Mutating a helical minibinder against a DUF2268 protein

The target is a DUF2268 domain-containing protein from Pseudomonadota, and the sequence used may be just one domain of it. All structures and changes in binding here come from computation, not experiment.

Target sequence: MWMLVALLAAGTVPAATAAAPQVETRDIANFWIAYDAIRAEIDPVRRKALINTLYIGKGTPGLHALMRARGYTDDQYVAAIDAWPRYWASVRPLTGRAFAATAPLEADLATLSRLYPALRPAGITYAIGVLRTGGTTLDDKVLIGAELALGDDSVDVSELPEPLQTRLRTFYASQPFHNNGQNNIHEYIHTQQAEAGDTLAQYALREGVAELVAELVTGKKPDLPLYVYGPAHEAELKARFQADRRGNDYRDWLYNSSNNRFGVSDLGYYVGYRIASAYYAAQPDKATAIATLLELRYDDVQAVDAVIERSGYLR

Starting design: MAKRLNKEELKKLHEEFLEAFGNGDKEESSKLFNELFDEFAGLDSDDPEILEMFKEFLDIFFRYFAFDR

In silico complex, binder last:
């Protein structure tokens, strides 16, 4: 049956393949059920049983992936719940922001699917961890640590030990929730991309493509210092990037603190974004341009260099 | 049961993390990050050298591990 095979191949989806939501938030409510039970329980053996029964054991695949990625254990959860009741009380209402974020994120993923029809299945999971990540990508999963990603300066960090307390206060003051939508789509793009190789150019273009496509999907850039500093210092950044691009020392450019030669973190994202944008603007077929950038072999330095050269950005 | 690293063991682990991170070894960096977080999260020390290692670790954490992976 040629037409039946074509319909199935064209994405006529059986109910079983459509059962999992693209944006999963169930782990948030389960955490708070476990939290309340643990706070009411005085027996340490029973507290450990409660986090396993009510949270971890009911966890989605995304929660389990997050726990593996960050080494979260039942003992860590119970210890943090016991130690920091004011922290948890203050962040609890903020974790509800995941529920309102679901519909806009699903709309953005639908837009992404239209811009890139070859989009592979992936999902976004909101879960609660123990302060080790606000967001990460693992295989086909975007994993959001709601206790960090959805917070703001109303979170009470006063119970946490120094110097962690001061760093978390600064983090929450940066309003991480403000960029949540853009950050989620940026991470989703990483589920579609090959891993980078060793050079600055390979890492920077990979990140810049994720920034560009997230902007095309959401209509905006995240509110980050690199997008203020970059345009104001573009000639300097071009010259330095051209000198550094084939090396493997990216400490001034990517995955860095503001303690670098420029005083601003992640300026390699800005340069990569400008390269990807110039490439995209130069292509007459925008759908083909997006597909080329997303399907690029980032572990192939010649393929990456060819995109940079066609962009004309570094000339 | 859970044995704390002494100061010299903690310095070695921290140096191994900085080396893996600086070399772009994402898998080893993530593993060592998790081990250091465990050591630092339970830390009760006035030793300035240990506190400085923890501050450096937190700087990397908030710029690299919080949202970019």
């Amino acid at each position: 049956m040629w037409m039946l095979v074509a319909l199935l191949a064209a994405g006529t989806v059986p109910a079983a393949t459509a059962a999992a939501p693209q944006v999963e938030t169930r782990d948030i409510a389960n955490f708070w059920i476990a939290y309340d039970a643990i706070r009411a329980e005085i027996d340490p053996v029973r507290r450990k049983a409660l986090i396993n029964t009510l949270y971890i054991g009911k966890g989605t695949p995304g929660l389990h992936a997050l726990m593996r990625a960050r080494g979260y254990t039942d003992d860590q959860y119970v210890a943090a719940i016991d130690a920091w009741p004011r922290y948890w009380a203050s962040v609890r209402p903020l974790t509800g922001r995941a529920f309102a974020a679901t519909a806009p994120l699903e709309a953005d993923l639908a837009t992404l699917s239209r811009l890139y029809p070859a989009l592979r299945p992936a999902g976004i999971t909101y879960a609660i961890g123990v302060l080790r990540t606000g967001g990460t990508t693992l295989d086909d999963k975007v994993l959001i640590g709601a206790e960090l990603a959805l917070g703001d300066d109303s979170v009470d960090v006063s119970e946490l030990p120094e110097p962690l307390q001061t760093r978390l206060r600064t983090f929450y003051a940066s309003q991480p929730f403000h960029n949540n939508g853009q950050n989620n789509i940026h991470e989703y793009i990483h589920t579609q991309q090959a891993e980078a190789g060793d050079t600055l150019a390979q890492y920077a273009l990979r990140e810049g493509v994720a920034e560009l496509v997230a902007e095309l999907v959401t209509g905006k850039k995240p509110d980050l210092p690199l997008y203020v500093y970059g345009p104001a210092h573009e000639a300097e950044l071009k010259a330095r990037f051209q000198a550094d691009r084939r090396g493997n020392d990216y400490r001034d450019w990517l995955y860095n603190s503001s303690n670098n030669r420029f005083g601003v973190s992640d300026l390699g994202y800005y340069v990569g974004y400008r390269i990807a944008s110039a490439y995209y603007a130069a292509q007459p077929d925008k759908a083909t341009a997006i597909a080329t950038l997303l399907e690029l072999r980032y572990d192939d330095v010649q393929a990456v260099d060819a995109v940079i050269e066609r962009s004309g950005y570094l000339r | 049961m859970a044995k704390r690293l002494n100061k010299e063991e903690l310095k070695k682990l921290h140096e191994e993390f900085l080396e893996a991170f600086g070399n772009g070894d994402k898998e080893e960096s993530s593993k060592l990050f998790n081990e250091l977080f465990d050591e630092f999260a339970g830390l009760d020390s006035d030793d300035p050298e240990i506190l400085e290692m923890f501050k450096e670790f937190l700087d990397i954490f908030f710029r690299y591990f919080a949202f970019d992976r």

The 69-residue binder meets the target mainly through its second and third helices and a short C-terminal tail. On helix 2, F33 and F37 lie against the target's R70, L131 and R132, while D38 pairs with that same R132. On helix 3, L58 and F62 cover a largely nonpolar stretch of the target running from P163 to F171. The tail follows the target's loop at G134 and G135, backbone to backbone. This design is the initial running best, and each candidate is made from the running best and compared with it.

Candidate 1 is D38E+F67Y. D38 forms a salt bridge with target R132 and a hydrogen bond with target Q76, and F67 in the tail rests against the target's G134, A149, F171 and P176. The candidate ranks lower and yields no reliable pose. A longer acid may misalign the salt bridge, or a hydroxyl may sit poorly in nonpolar surroundings, but the two effects cannot be separated.

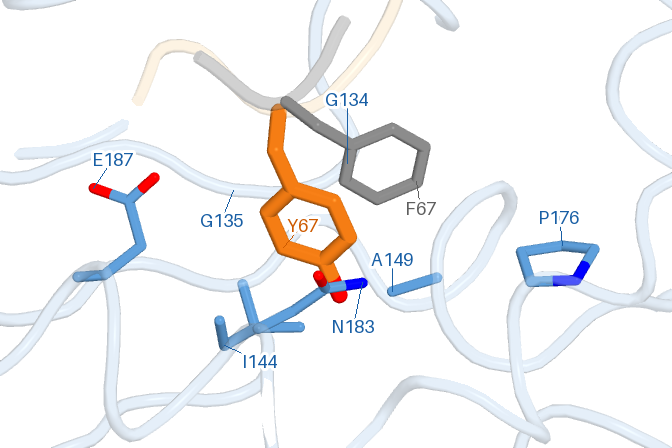
F67Y near target G134, A149 and P176, with the old side chain in gray, the new one in orange and target residues in blue. The close-ups each come from a single predicted structure, whose polar contacts are dashed; the discussion ignores those that don't recur across predictions.

Candidate 2 is N23D+F54N+A66G+R69N. N23 on helix 1 grazes target Y250, and F54 on helix 3 leans on target P163. A66 makes the backbone hydrogen bonds to target G134 and G135, and the terminal R69 pairs with target E207 beside Y255. The set is predicted to diminish binding, and its placement is uncertain. Glycine may loosen the tail just as the loss of arginine removes a charged anchor.

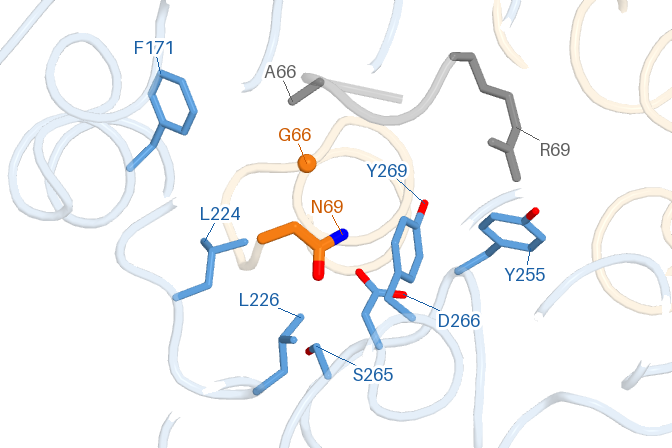
R69N and A66G overlaid on the earlier pose, near target F171, Y255, D266 and Y269.

Candidate 3, F67M+R69H, replaces the tail's phenyl ring near target F171 and the arginine that reaches target E207. The pair is predicted to be neutral, so the running best stays. M67 still touches target F171 and P176, though no longer G134 or A149. H69 gives up the salt bridge, lies against target Y269 and hydrogen-bonds to target E187 through its backbone. F37 loses target L131, and A66 loses its bond to target G135. The new contacts may roughly offset the losses, with methionine greasy enough to stand in for the ring.

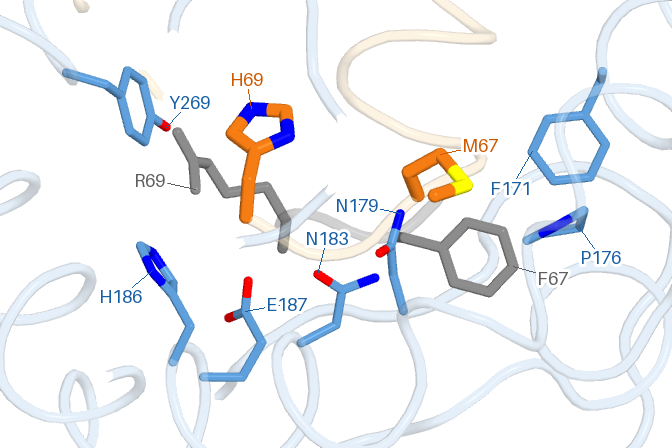
R69H and F67M near target F171, P176, E187 and Y269, with the old binder overlaid on the new pose.

Candidate 4 is F33E+F37D+D59W+R63Q. The two helix 2 rings cover the target's R70, L131 and R132. On helix 3, D59 pairs with target R167, while R63 sits near that like charge and hydrogen-bonds to target S265. This combination ranks lower, with no dependable arrangement of the two chains. Acids might seem good partners for arginines, but they cannot replace the broad packing surface of a ring, and tryptophan cannot keep the salt bridge.

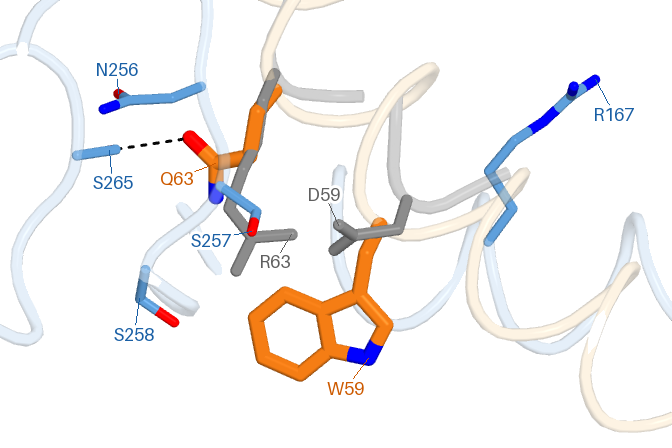
D59W and R63Q near target R167, S257 and S265.

Candidate 5 is D38S+L58R, changing the partner of target R132 and the helix 3 leucine that nestles among target P163, L164 and R167. The predicted effect is deleterious, and the model settles on no clear pose. Plausibly, serine forfeits a charge pair while arginine brings positive charge into a greasy patch that already borders an arginine.

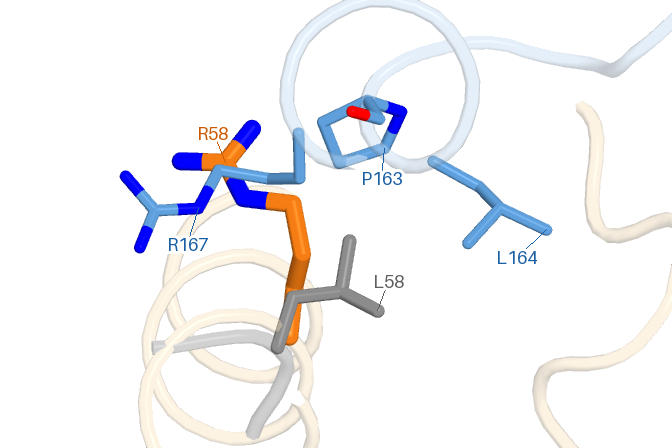
L58R overlaid on the earlier pose, near target P163, L164 and R167.

Candidate 6 is N34Q+L51W. N34 on helix 2 hydrogen-bonds to the backbone of target A69 and lies against target R70, whereas L51 on helix 3 only brushes target P163. Binding is predicted to diminish, and no trustworthy contacts emerge. The longer amide could overshoot its partner, or the bulky indole could crowd its neighbours.

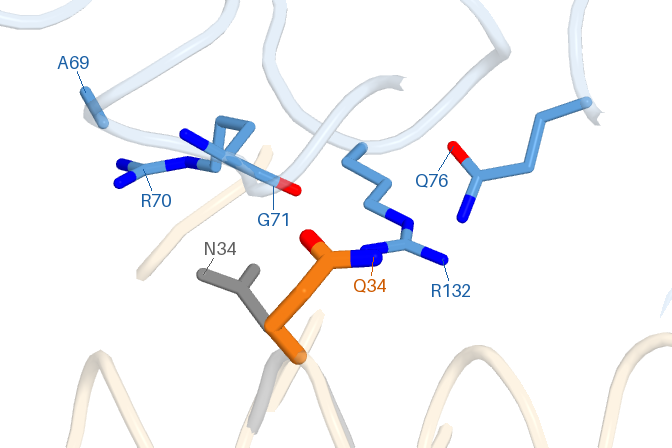
N34Q overlaid on the earlier pose, near target A69, R70 and R132.

Candidate 7 is F37M+D38E+Y64D+F65D. F37 and D38 both engage target R132. At the end of helix 3, Y64 rests on target Y255 and the backbone of F65 bonds to target T133. The candidate ranks lower and cannot be placed with confidence. Turning two adjacent aromatics into acids probably costs packing and may unsettle the end of the helix.

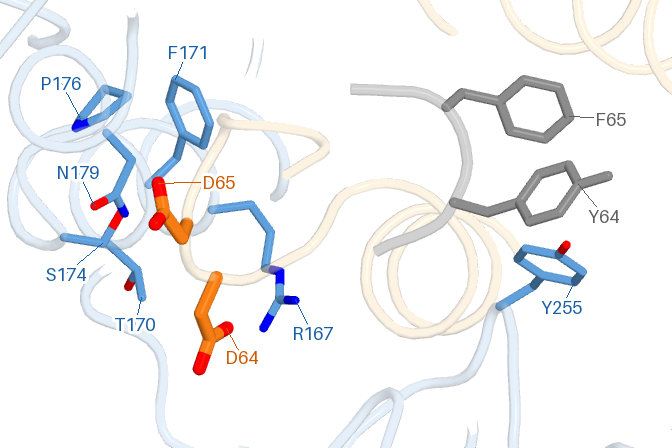
Y64D and F65D overlaid on the earlier pose, near target R167, F171 and Y255.

Candidate 8, D38E+R69K, alters the residues that pair with target R132 and E207 while keeping both charges. It is predicted to be deleterious, again without a credible pose. Reach and hydrogen-bond geometry may matter as well as charge. All three candidates carrying D38E rank lower, which casts suspicion on it, although it never appears alone.

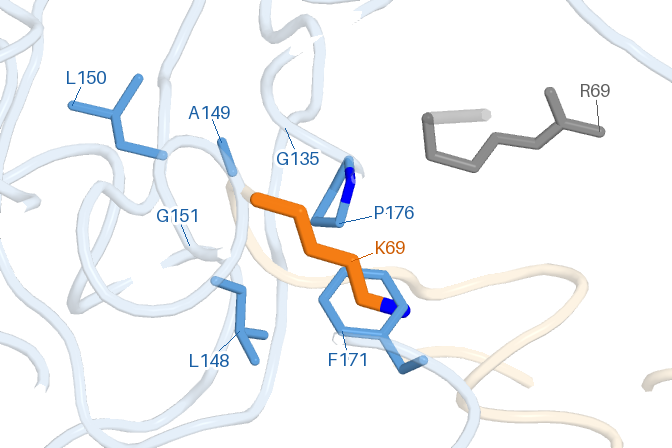
R69K overlaid on the earlier pose, near target G135, L148, A149 and F171.

Candidate 9 is F54Q+D68K. F54 leans on target P163, and D68 in the tail has only a glancing contact with target G135 and E187. The pair is predicted to boost binding greatly and becomes the running best. Q54 keeps the contact with target P163, and K68 now lies against target G135 and E187. The tail resettles: F65 gains a backbone bond to target G134 and F67 reaches target N179 and L224, while A66 loses its bond to target G135. On helix 3, K55 leaves target P163 and L58 leaves target L164. Lysine may suit the nearby glutamate, and glutamine may suit the interface edge better than a ring, but neither can be credited individually.

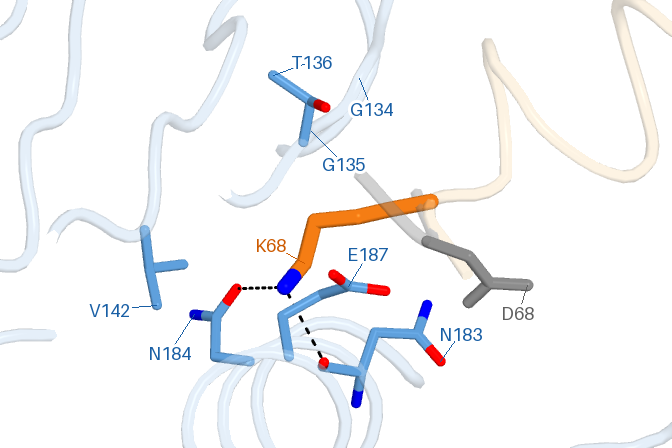
D68K near target G134, G135, T136 and E187, with the old binder overlaid on the new pose.

Candidate 10 is D59Q+R63N+F65L+R69T. In the new running best, D59 pairs with target R167, R63 with target D266, and R69 with target E211 and D266. F65 lies against target R70 and bonds through its backbone to target T133 and G134. This candidate ranks far lower and has no well-defined pose. Neutralizing all these salt bridges at once is a likely cause.

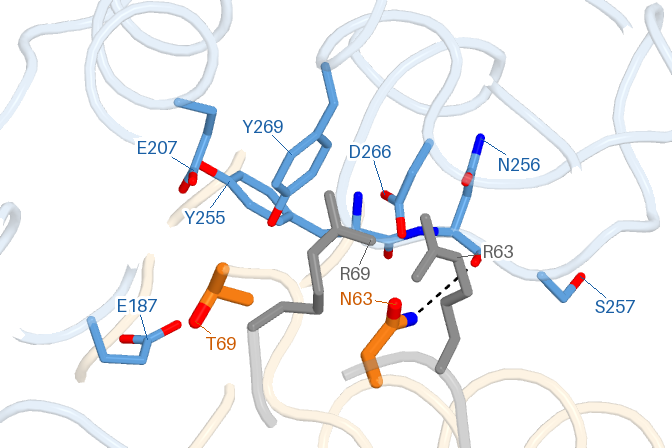
R69T and R63N near target E207, Y255, D266 and Y269.

Candidate 11 is D44Y+A66V. D44, in the loop after helix 2, has no lasting contact with the target, and A66 touches target F171. A large drop in binding is predicted, and the pose is unreliable. Valine could crowd the tail, or tyrosine could disturb the binder's own loop, but there are no contacts to decide between them.

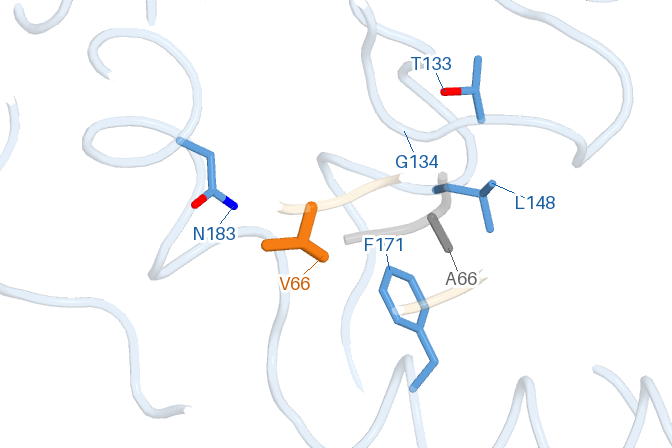
A66V overlaid on the earlier pose, near target G134, L148 and F171.

Candidate 12 is A41I+D44Y. A41, late in helix 2, touches target L164 and shares a backbone hydrogen bond with it, while D44 stays clear of the target. The pair is predicted to be strongly deleterious. I41 still touches target L164 but loses the hydrogen bond, and Y44 finds no stable partner. G22, G24 and G42 gain backbone bonds to target Y250, Y203 and E162, respectively, while Y64 loses a bond to target N256 and F67 leaves target L224. The branched isoleucine may nudge the binder out of position, though D44Y, shared with candidate 11, is also suspect.

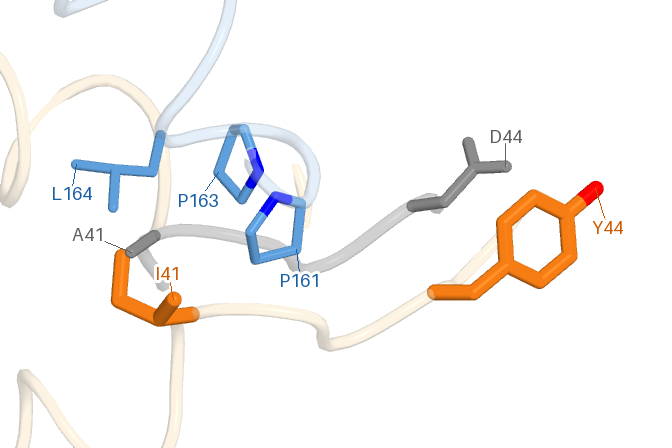
A41I and D44Y near target P161, P163 and L164.

Candidate 13, A41I+K68D, changes the alanine beside target L164 and returns the lysine at target G135 and E187 to aspartate. It ranks much lower. I41 again lacks the backbone bond. D68 pairs with target R70 and hydrogen-bonds to target G135 and T136, and R69 reaches target H186 and Y269. N34 trades its bond to target A69 for one to target R132, and Y64 loses bonds to target Y255 and N256. Since D68 is well engaged, the recurring A41I is a plausible culprit, though the reversion may contribute.

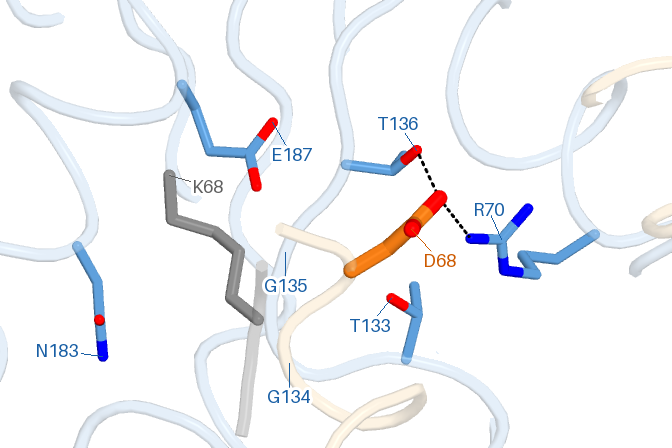
K68D near target R70, G135, T136 and E187.

Candidate 14 is G42F+Q54F+F61M+K68D. G42, at the end of helix 2, skims target P161, E162 and P163. Q54 touches target P163, F61 on helix 3 covers target L131 and R132, and K68 lies by target G135 and E187. The set is predicted to diminish binding sharply, leaving no convincing pose. It undoes both mutations of candidate 9 and removes a ring from the target's R132 patch, and either change might account for the drop.

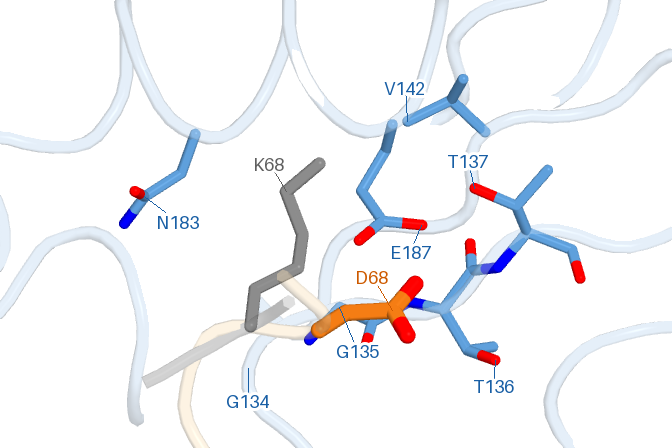
K68D overlaid on the earlier pose, near target G135, T136 and E187.

Candidate 15 is G42F+Y64H+A66V+K68D. G42 skims target P161 to P163, and Y64 packs and hydrogen-bonds among target Y255, N256, D266 and Y269. A66 touches target F171, and K68 lies against target G135 and E187. The combination is predicted to be beneficial and becomes the running best. F42 packs against target W84 and L164, and the smaller H64 keeps target Y255 and the hydrogen bond to D266. V66 contacts target L148 and F171 and makes backbone bonds to target G134 and G135. D68 bonds to target G135 and T136, despite the like charge of target E187 nearby. F21, D59 and F67 gain contacts with target N256, S258 and G134, respectively, while F61 leaves target L131 and F65 loses target R70 and its bond to G134. Added nonpolar packing and a well-paired tail backbone probably help. Yet G42F, A66V and K68D each also occur in candidates that rank far lower, so their value seems to depend on the accompanying mutations.

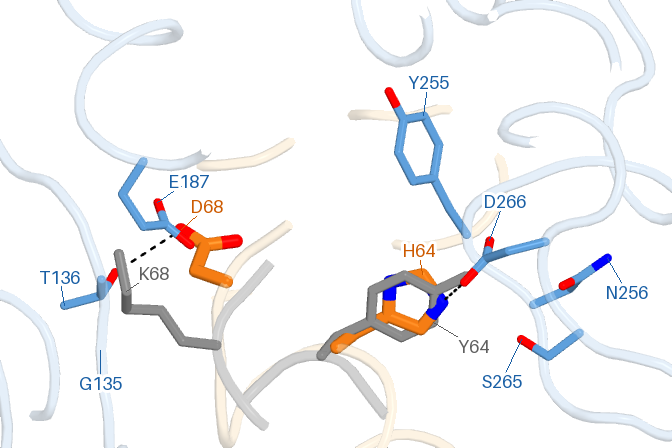
K68D and Y64H near target G135, T136, E187, Y255 and D266.

Candidate 15 is the overall best, ranking far higher than the start, with a confidently predicted interface. Position 68 is back to aspartate, so the net change is G42F+F54Q+Y64H+A66V.

Final design: MAKRLNKEELKKLHEEFLEAFGNGDKEESSKLFNELFDEFAFLDSDDPEILEMQKEFLDIFFRHFVFDR

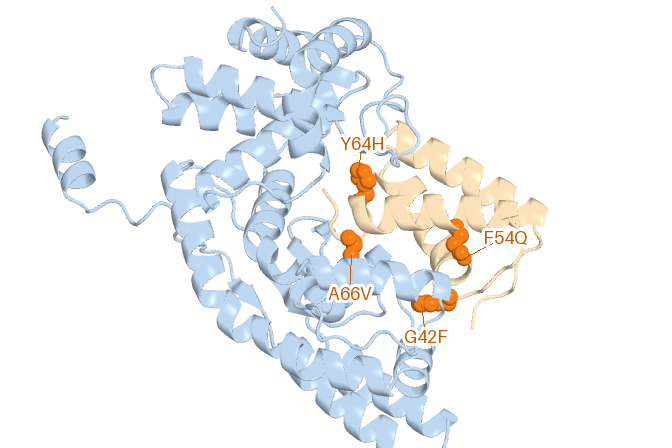
The final complex, with the target in pale blue, the binder in pale orange and side chains that differ from the start as orange spheres.

The predictions favor a binder that covers the target's nonpolar patches and meets its charges precisely, although no mutation is tested alone. The rings of F33, F37 and F61 lie over the target's R70, L131 and R132. Hydrophobic side chains at binder positions 42, 58 and 62 gather around target L164, and those at 66 and 67 sit against target F171. The short polar N34 bonds to the backbone of target A69, and D38 and D59 pair with target R132 and R167. Both improvements carry glutamine at 54, and both keep a hydrogen-bonding ring at 64 beside target Y255 and D266.

The tail is best left able to pair its backbone with the target's T133 to G135 loop. Position 68 accepts lysine or aspartate depending on context. Arginine at 69 reaches target E211 in the final design, though histidine is tolerated there alongside methionine at 67. The predictions argue against lengthening D38, swapping the interface rings or L58 for charged residues, removing several salt bridges together, and placing isoleucine at 41 or tyrosine at 44.